# Antibody variants against a Bacillaceae DUF4325 domain-containing protein

Target, the DUF4325 domain-containing protein: MERVFVKDIINSKIAVSPEKGELLYRYLENAIHKRKKTTLSFLDVNDTTTAFLNKAIGNLYNHFSSDVLNQTLTIADMDNLDKYLLSKVITRAKLDIKTNENLTKNIDEVFENE

Starting antibody Fv, with heavy (HC) and light (LC) chains each numbered sequentially: VH: QVQLQESGPGLVKPSETLSLTCTVSGFSPSDHGIHWVRQAPGKGLEWLGVIFAGGSTVYNTPFTSRLTISVDTSKNQFSLKLSSVTAADTAVYYCARREGHPFAHWGQGTLVTVSS VL: EIVLTQSPDFQSVTPKEKVTITCRASQSVRNNLHWYQQKPDQSPKLLIKHASELISGIPSRFSGSGSGTDFTLTINSLEAEDAATYYCQQTTSVTRTFGQGTKLEIK

Structure prediction before any mutation:
């Protein structure tokens, strides 16, 4: 288990921009591919945005299962206000996956009736 | 240098809307949100709510029906509106910015008195 | 809601003495407990973050300790300028809450 800090990975205490979110995403993606158990600390990070959190963490749900993420990634030191934002981002990411699956199914049904 | 400054009317009549502005410098509202905290005379500190960078808001439960926090990024201004005020809303109102978890930066505060 | 209870509410103290102020949380806040100083007609000033981390520029006579539910602010060798009201604050919950305050006066 390795403890890493958001502020060190993005070289900033300001976790707002999608560009900084992409830096964090690429770090986490690499660690998860290696099955490296990682504790990601938000120590000293200011208020964040849904834009940053979606790019950094929400996007992981597009490429990894929840089971893999739960086994390899732990988030620490996050203010509960920021956790509130993150929980909404994760819920939305999971919902968008389900919505896309339903849309694909409905399209196939239309063509089959032709 | 991070600075916050509250402004608004010192006197508001009961049942009307209290409106305050927090003008900031040394940072952009697009990079940091702010919190509102108030202190009734001779009393402790009460957290009212937050507006995050990006515009999302969270309000303390007693205020959810009366409180609106907003931002005008182009003016470096945050605003607070509290509707249907009573004498219990008399307080010094602060805007504050956190660094990490706690509030590292505070405005000087502005007293609002609710009186007939 | 997490309630913070400070002790004492008020203390009259002699310069150069050691002063101890306590803060008890109604449930664990881990180390997410912070201390502020407020002088009359001034805004609060952050002294200590995360139970024990002294803020840059704050005199070393201030220190903090504790975790979970029981926390202490200590002023080692009190100075006249330390006369103020002290507040603890927790940031574990979404709703920020503060202790009721401890007022220190100089004898």
């Amino acid at each position: 288990m390795e403890r890493v800090f958001v502020k060190d990975i993005i070289n900033s205490k300001i976790a707002v921009s999608p560009e900084k979110g992409e830096l964090l995403y690429r770090y986490l993606e690499n660690a998860i591919h290696k099955r490296k158990k990682t504790t990601l600390s938000f120590l000293d990070v200011n208020d964040t945005t849904t834009a940053f959190l979606n790019k950094a963490i929400g996007n992981l749900y597009n490429h990894f299962s929840s089971d893999v993420l739960n086994q390899t990634l732990t988030i620490a030191d996050m203010d509960n206000l920021d956790k509130y934002l993150l929980s909404k981002v994760i819920t939305r990411a999971k919902l968008d996956i389900k919505t896309n699956e339903n849309l694909t199914k409905n399209i196939d049904e239309v063509f089959e009736n032709e | 240098q991070v600075q916050l400054q509250e402004s608004g009317p010192g006197l508001v009549k009961p049942s009307e809307t209290l409106s305050l502005t927090c003008t900031v410098s040394g940072f952009s509202p697009s990079d940091h949100g702010i919190h509102w905290v108030r202190q009734a005379p001779g009393k402790g500190l009460e957290w009212l709510g937050v507006i995050f960078a990006g515009g999302s808001t969270v309000y303390n439960t007693p205020f959810t029906s009366r409180l609106t926090i907003s931002v005008d990024t182009s003016k470096n201004q945050f605003s607070l509106k509290l509707s249907s005020v009573t004498a219990a809303d008399t307080a010094v109102y602060y805007c504050a910015r956190r660094e990490g978890h706690p509030f590292a930066h505070w405005g000087q505060g502005t007293l609002v008195t609710v009186s007939s | 809601e997490i309630v913070l209870t400070q002790s004492p509410d008020f203390q009259s103290v002699t310069p150069k003495e050691k002063v101890t102020i306590t803060c008890r949380a109604s449930q664990s806040v881990r180390n997410n407990l912070h201390w502020y100083q407020q002088k009359p007609d001034q805004s609060p000033k952050l002294l200590i973050k995360h139970a024990s981390e002294l803020i840059s520029g704050i005199p070393s006579r201030f220190s903090g300790s504790g975790s979970g539910t029981d926390f202490t602010l200590t002023i080692n060798s009190l100075e006249a300028e330390d006369a103020a009201t002290y507040y603890c604050q927790q940031t574990t919950s979404v709703t920020r809450t503060f202790g009721q305050g401890t007022k220190l006066e100089i004898k």

All structures and binding changes here come from computer prediction, with nothing measured in the lab.

## The second heavy loop and third light loop

What does HC G54D do in CDR-H2? Prediction: binding is about the same, and the starting design remains the incumbent. The glycine only grazes target Thr49, whereas aspartate rests against it and hydrogen-bonds to the backbone of target Thr50 and Ala51. Losses elsewhere, including the salt bridge from HC Lys49's counterpart position on the light chain, LC Lys49, to target Asp44, may offset this.

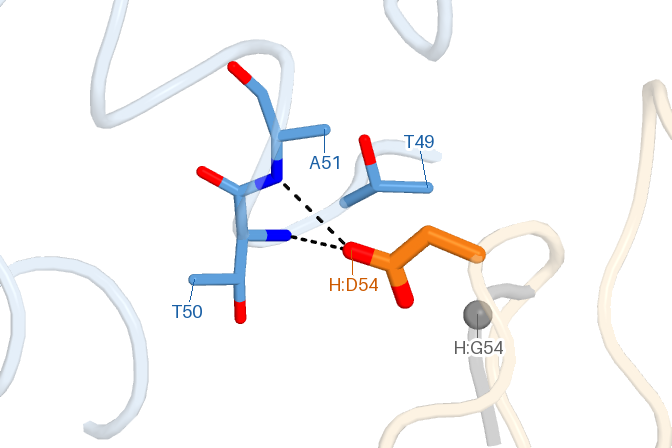
HC G54D beside target Thr49, Thr50 and Ala51, with the old residue gray, the new one orange and the target blue. Here and below, any dashes link polar atoms that lie close in one sampled model; a bond that most other predictions lack is treated as absent in the text.

How does HC F52N fare? Prediction: affinity is essentially unchanged, so the incumbent stays. The phenylalanine ring lies against target Leu81 and Leu85, packing that asparagine gives up. A new hydrogen bond from the HC Ala53 backbone to target Asp47 may compensate.

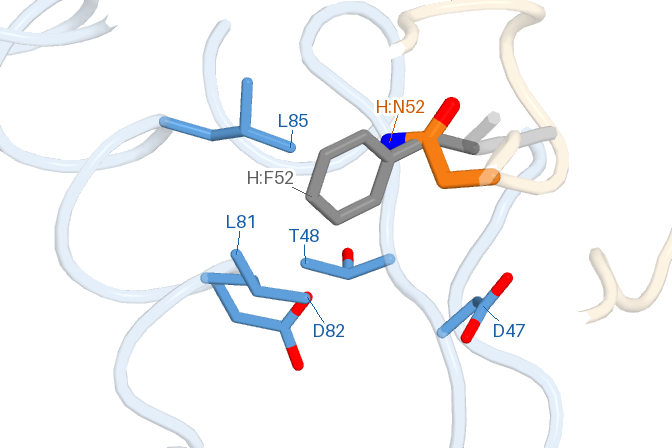
HC F52N with target Asp47, Leu81 and Leu85.

What about LC V94F, in CDR-L3? Prediction: the variant binds more weakly. Valine touches target Asn80 and Leu81, while phenylalanine keeps only the leucine. The ring may fit this spot less well than a compact branched side chain.

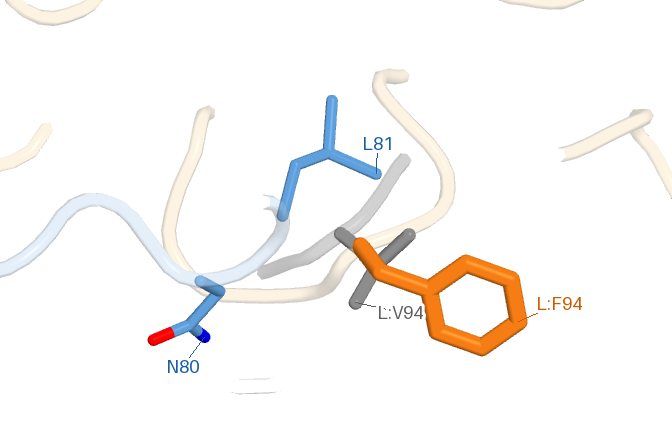
LC V94F beside target Asn80 and Leu81.

What happens when HC A53T/V58A and LC R96K come together? Prediction: binding is much weaker. In the incumbent, HC Ala53 lies near target Val16, HC Val58 meets target Leu81 and Tyr84, and LC Arg96 pairs with target Asp79. The variant cannot be placed reliably on the target, and this round does not separate the three changes.

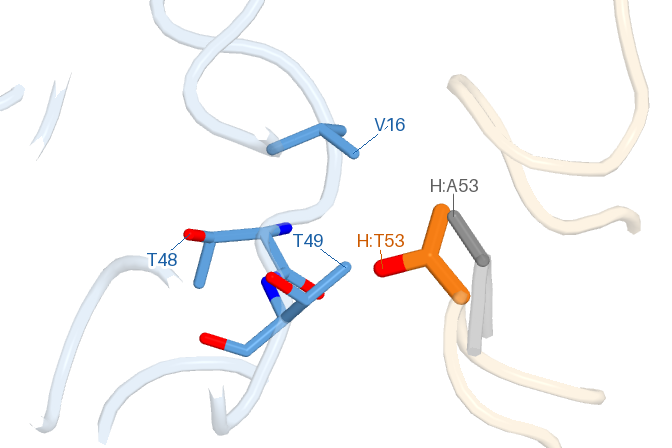
HC A53T, overlaid on the incumbent's pose, near target Val16, Thr48 and Thr49.

Where does HC F52V leave the design? Prediction: affinity is lower. Valine may be too short to replace the ring against target Leu81 and Leu85, and it lacks asparagine's polarity. With no dependable model of the complex, that explanation is tentative.

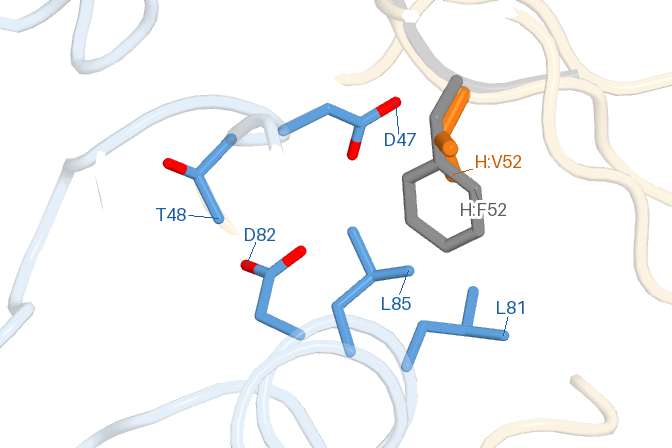
HC F52V, overlaid on the incumbent's pose, with target Asp47, Leu81 and Leu85.

What is the effect of HC A53G? Prediction: binding holds level, and the incumbent stands. Alanine only brushes target Val16, Thr48 and Thr49, and glycine is similarly peripheral. The methyl group seems to contribute little in this setting.

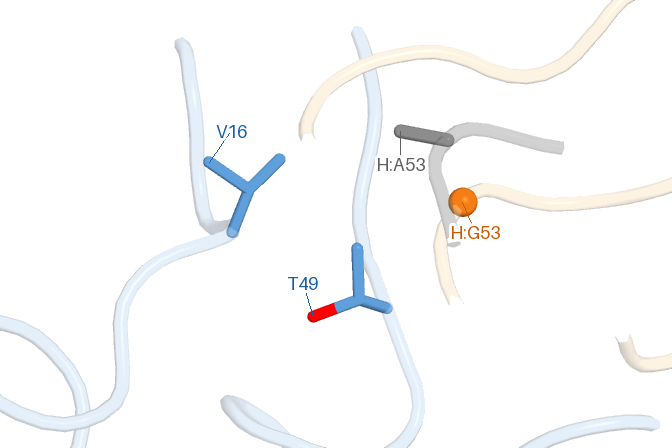
HC A53G near target Val16 and Thr49.

## Around the target's Asp47 and Asn80 loops

What does HC R98K do in CDR-H3? Prediction: the variant binds much more tightly and becomes the incumbent. Arginine forms salt bridges with target Asp47, Asp79 and Asp82. Lysine instead hydrogen-bonds to the backbone of target Asn46, while HC His32 gains packing and a hydrogen bond with target Asp47. Keeping a positive charge near these acids while letting the histidine engage may explain the gain, despite the lost salt bridges.

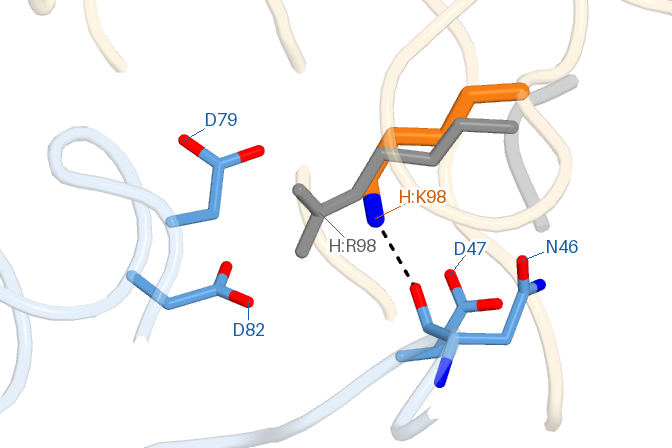
HC R98K among target Asn46, Asp47, Asp79 and Asp82.

With HC Lys98 carried forward, how does LC S93Y fare? Prediction: affinity is far lower. Serine and tyrosine both make only glancing contact with target Asn80, so the contacts do not explain the drop.

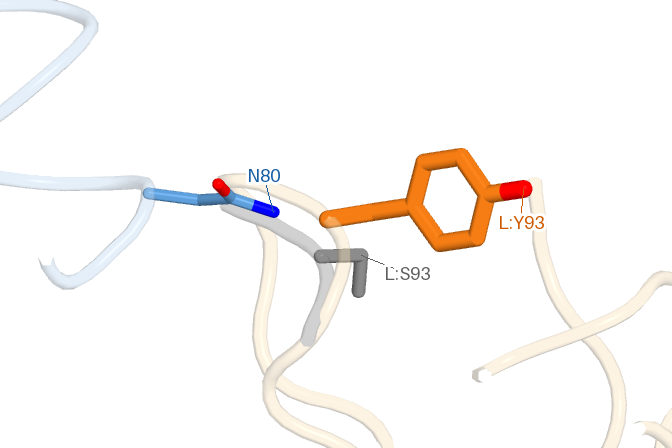
LC S93Y next to target Asn80.

What follows from HC H32Y, in CDR-H1? Prediction: binding is much weaker. Tyrosine still leans on target Ile14 but loses histidine's packing and hydrogen bond with target Asp47. Its longer side chain probably puts the polar group out of position.

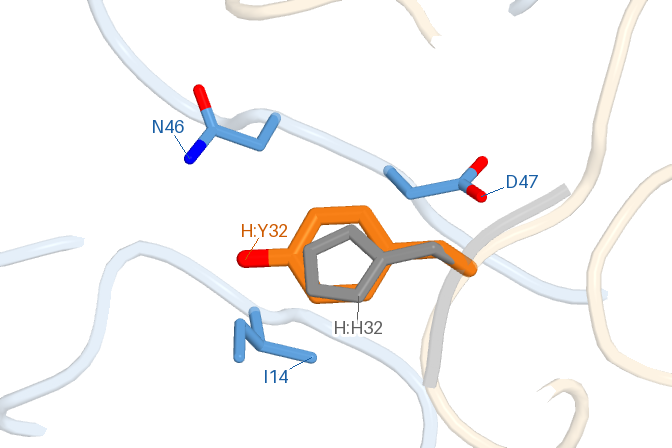
HC H32Y with target Ile14, Asn46 and Asp47.

## The Leu81 helix and its surroundings

What does HC V50G do? Prediction: the variant binds far more weakly. Valine sits against target Leu81, while glycine has no stable contact with the target. Removing the side chain likely leaves a gap in the hydrophobic cluster around that leucine.

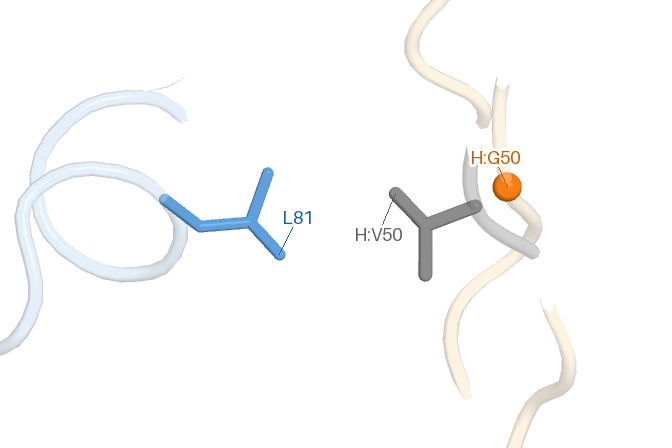
HC V50G facing target Leu81.

How about HC F52L? Prediction: affinity is much lower. Leucine reaches target Leu81 and Leu85 as phenylalanine does, but HC His32 loses its hold on target Asp47, which pairs with HC Lys98 instead. The cost may lie in that rearrangement, since hydrophobic contact itself survives.

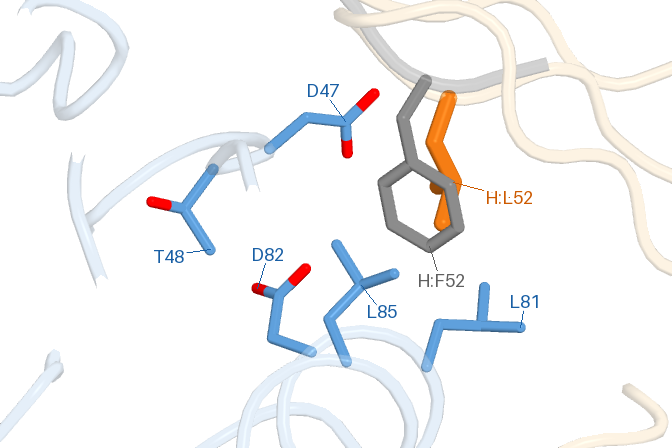
HC F52L alongside target Asp47, Leu81 and Leu85.

What comes of HC S56L? Prediction: binding is far weaker. Serine lightly touches target Thr50 and Leu85, and the leucine variant has no trustworthy docked arrangement. A purely hydrophobic side chain may be unsuitable here, but no contacts are available to confirm it.

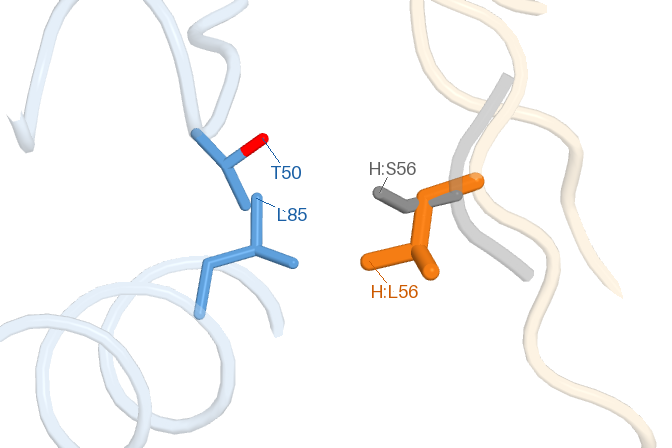
HC S56L near target Thr50 and Leu85.

How does HC G54A compare with the incumbent? Prediction: it binds much more weakly. Alanine makes firmer contact with target Thr49 than glycine does, so lost contact is not the explanation. Perhaps replacing flexible glycine carries a cost that aspartate repays with hydrogen bonds and alanine cannot.

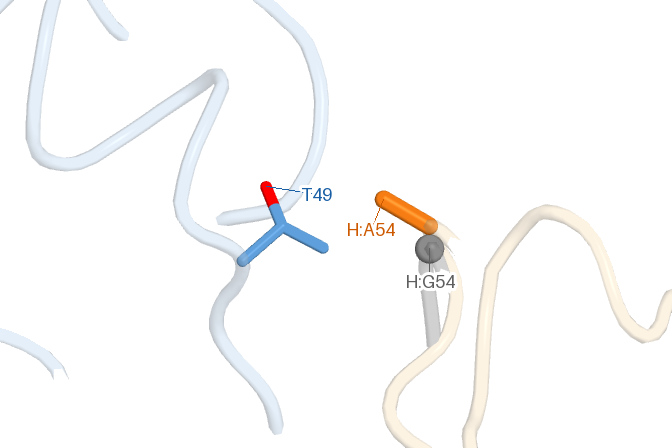
HC G54A beside target Thr49.

What does LC V94Y bring? Prediction: affinity is far lower. Tyrosine preserves valine's contact with target Leu81, and HC Lys98 gains a salt bridge to target Asp82. The contacts show no clear cause, though the phenylalanine result also suggests that rings fit poorly here.

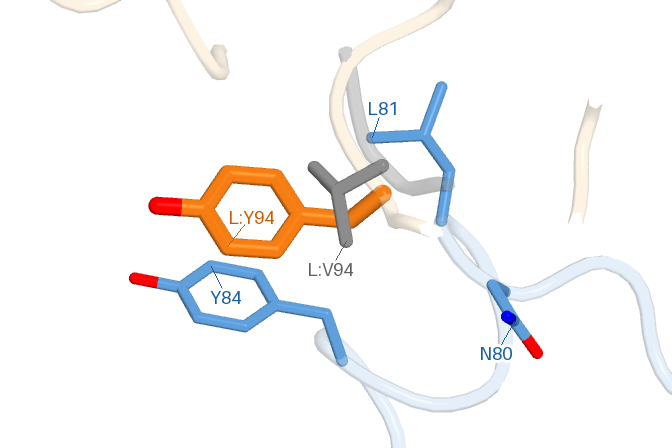
LC V94Y with target Asn80, Leu81 and Tyr84.

What happens with HC S56E? Prediction: binding is stronger, making this the incumbent. Glutamate settles against target Thr50 and Leu85, which serine only skims, and forms a salt bridge with target Lys88. Given leucine's result at this position, the complementary charge probably matters more than the added size.

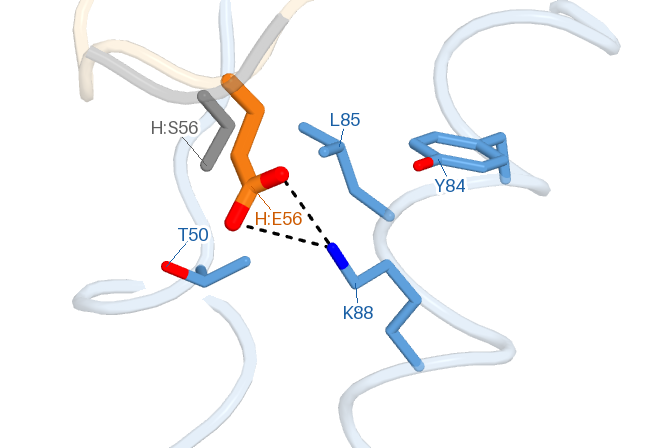
HC S56E among target Thr50, Tyr84, Leu85 and Lys88.

## Across the binding loops

On the design carrying HC S56E/R98K, what do HC D31A/E56W and LC R96W do? Prediction: the variant binds much more weakly. HC Ala31 loses aspartate's contact with target Ile14. HC Trp56 spreads along the target helix to Val89 and Arg92 but cannot form the salt bridge to Lys88, and LC Trp96 gives up the one to target Asp79. The antibody shifts, and HC His32 lets go of target Ile14 and Asp47. Extra packing seems a poor trade for these interactions, though no single change can be blamed.

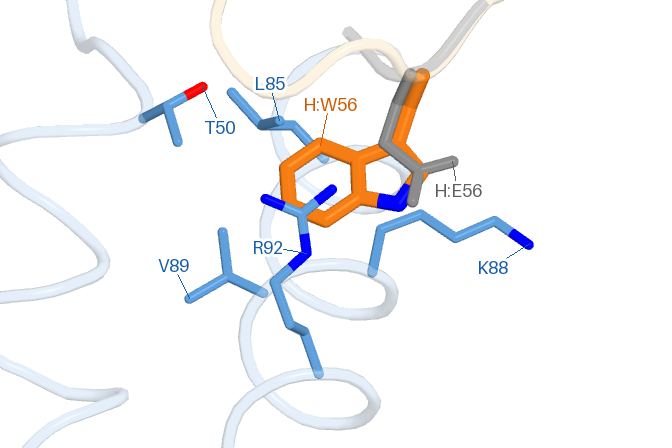
HC E56W, with the old binder overlaid on the new pose, beside target Thr50, Leu85, Lys88, Val89 and Arg92.

How does HC G54D/K98R/H101S fare? Prediction: affinity is higher, and all three changes enter the incumbent. HC Asp54 turns glycine's slight contact into packing with target Thr49 and Ala51, plus hydrogen bonds to the backbone of target Thr50 and Ala51. Those two residues begin a helix, where exposed backbone amides typically welcome a carboxylate.

HC Arg98 swaps lysine's hydrogen bond to target Asn46 for salt bridges with target Asp47 and Asp82. HC Ser101 hydrogen-bonds to target Asp79, where histidine only rested against it. HC Glu99 and Gly100 now engage target Asn46, while HC His32 releases target Asp47. Since HC Asp54 alone was neutral and lysine earlier beat arginine, the changes may depend on one another, although the serine is never tested alone.

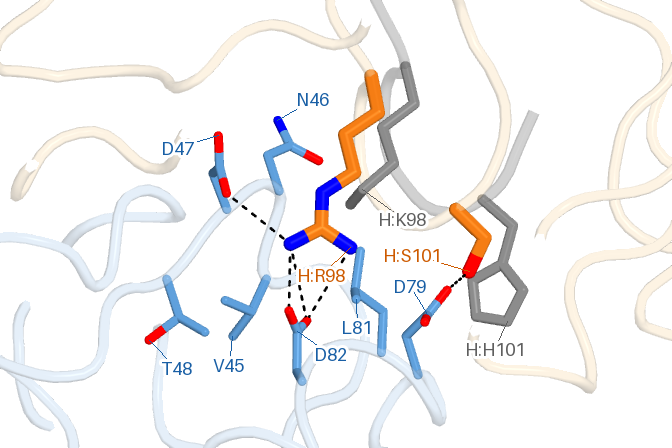
HC K98R/H101S with target Asn46, Asp47, Asp79 and Asp82.

What does HC A53T do by itself on this incumbent? Prediction: binding is much weaker. Alanine now nestles against target Val16, whereas threonine meets target Thr49. Neighboring HC Asp54 loses its packing and hydrogen bond with target Ala51, and HC His32 leaves target Ile14. The branched side chain probably nudges the loop out of place.

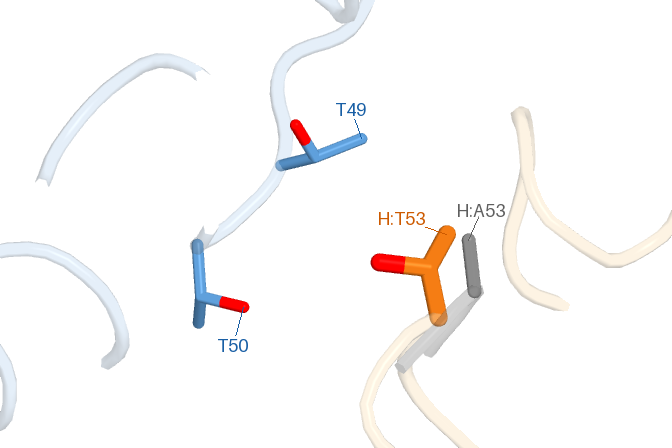
HC A53T, with the old binder overlaid on the new pose, near target Thr49 and Thr50.

## The whole interface

The best design differs from the start by HC G54D/S56E/H101S and is predicted to bind much more tightly, with a confidently modelled interface.

Its sequence: VH: QVQLQESGPGLVKPSETLSLTCTVSGFSPSDHGIHWVRQAPGKGLEWLGVIFADGETVYNTPFTSRLTISVDTSKNQFSLKLSSVTAADTAVYYCARREGSPFAHWGQGTLVTVSS VL: EIVLTQSPDFQSVTPKEKVTITCRASQSVRNNLHWYQQKPDQSPKLLIKHASELISGIPSRFSGSGSGTDFTLTINSLEAEDAATYYCQQTTSVTRTFGQGTKLEIK

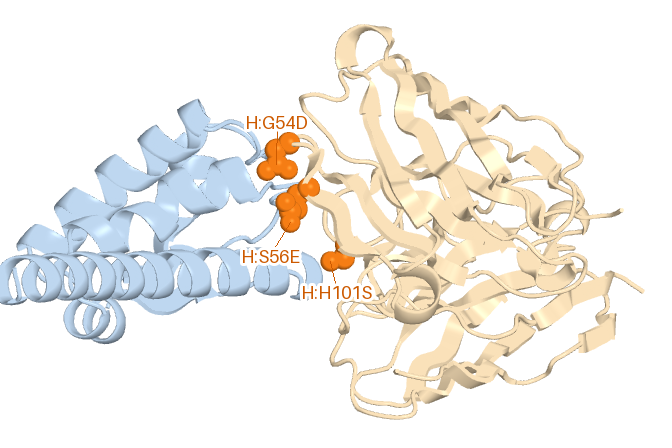
The whole complex, with the target pale blue, the antibody pale orange and the HC G54D/S56E/H101S side chains as orange spheres.

The predictions favor a hydrophobic center around target Leu81, Tyr84 and Leu85, supplied by HC Val50, Phe52 and Val58 and LC Val94. Around it they favor complementary polar groups: HC Glu56 for target Lys88, LC Arg96 for target Asp79, and a positive residue at HC 98. Lysine does better there in the starting context, with HC His32 holding target Asp47. The best combination uses arginine, with HC Ser101 bonding to target Asp79 and HC Asp54 capping the helix at target Thr50.

They disfavor aromatic rings at LC 93 and 94, tyrosine at HC 32, glycine at HC 50, valine or leucine at HC 52, threonine at HC 53, alanine at HC 54 and leucine at HC 56. In these models, a side chain's fit and its effect on its neighbors appear to matter more than how much of the target it touches.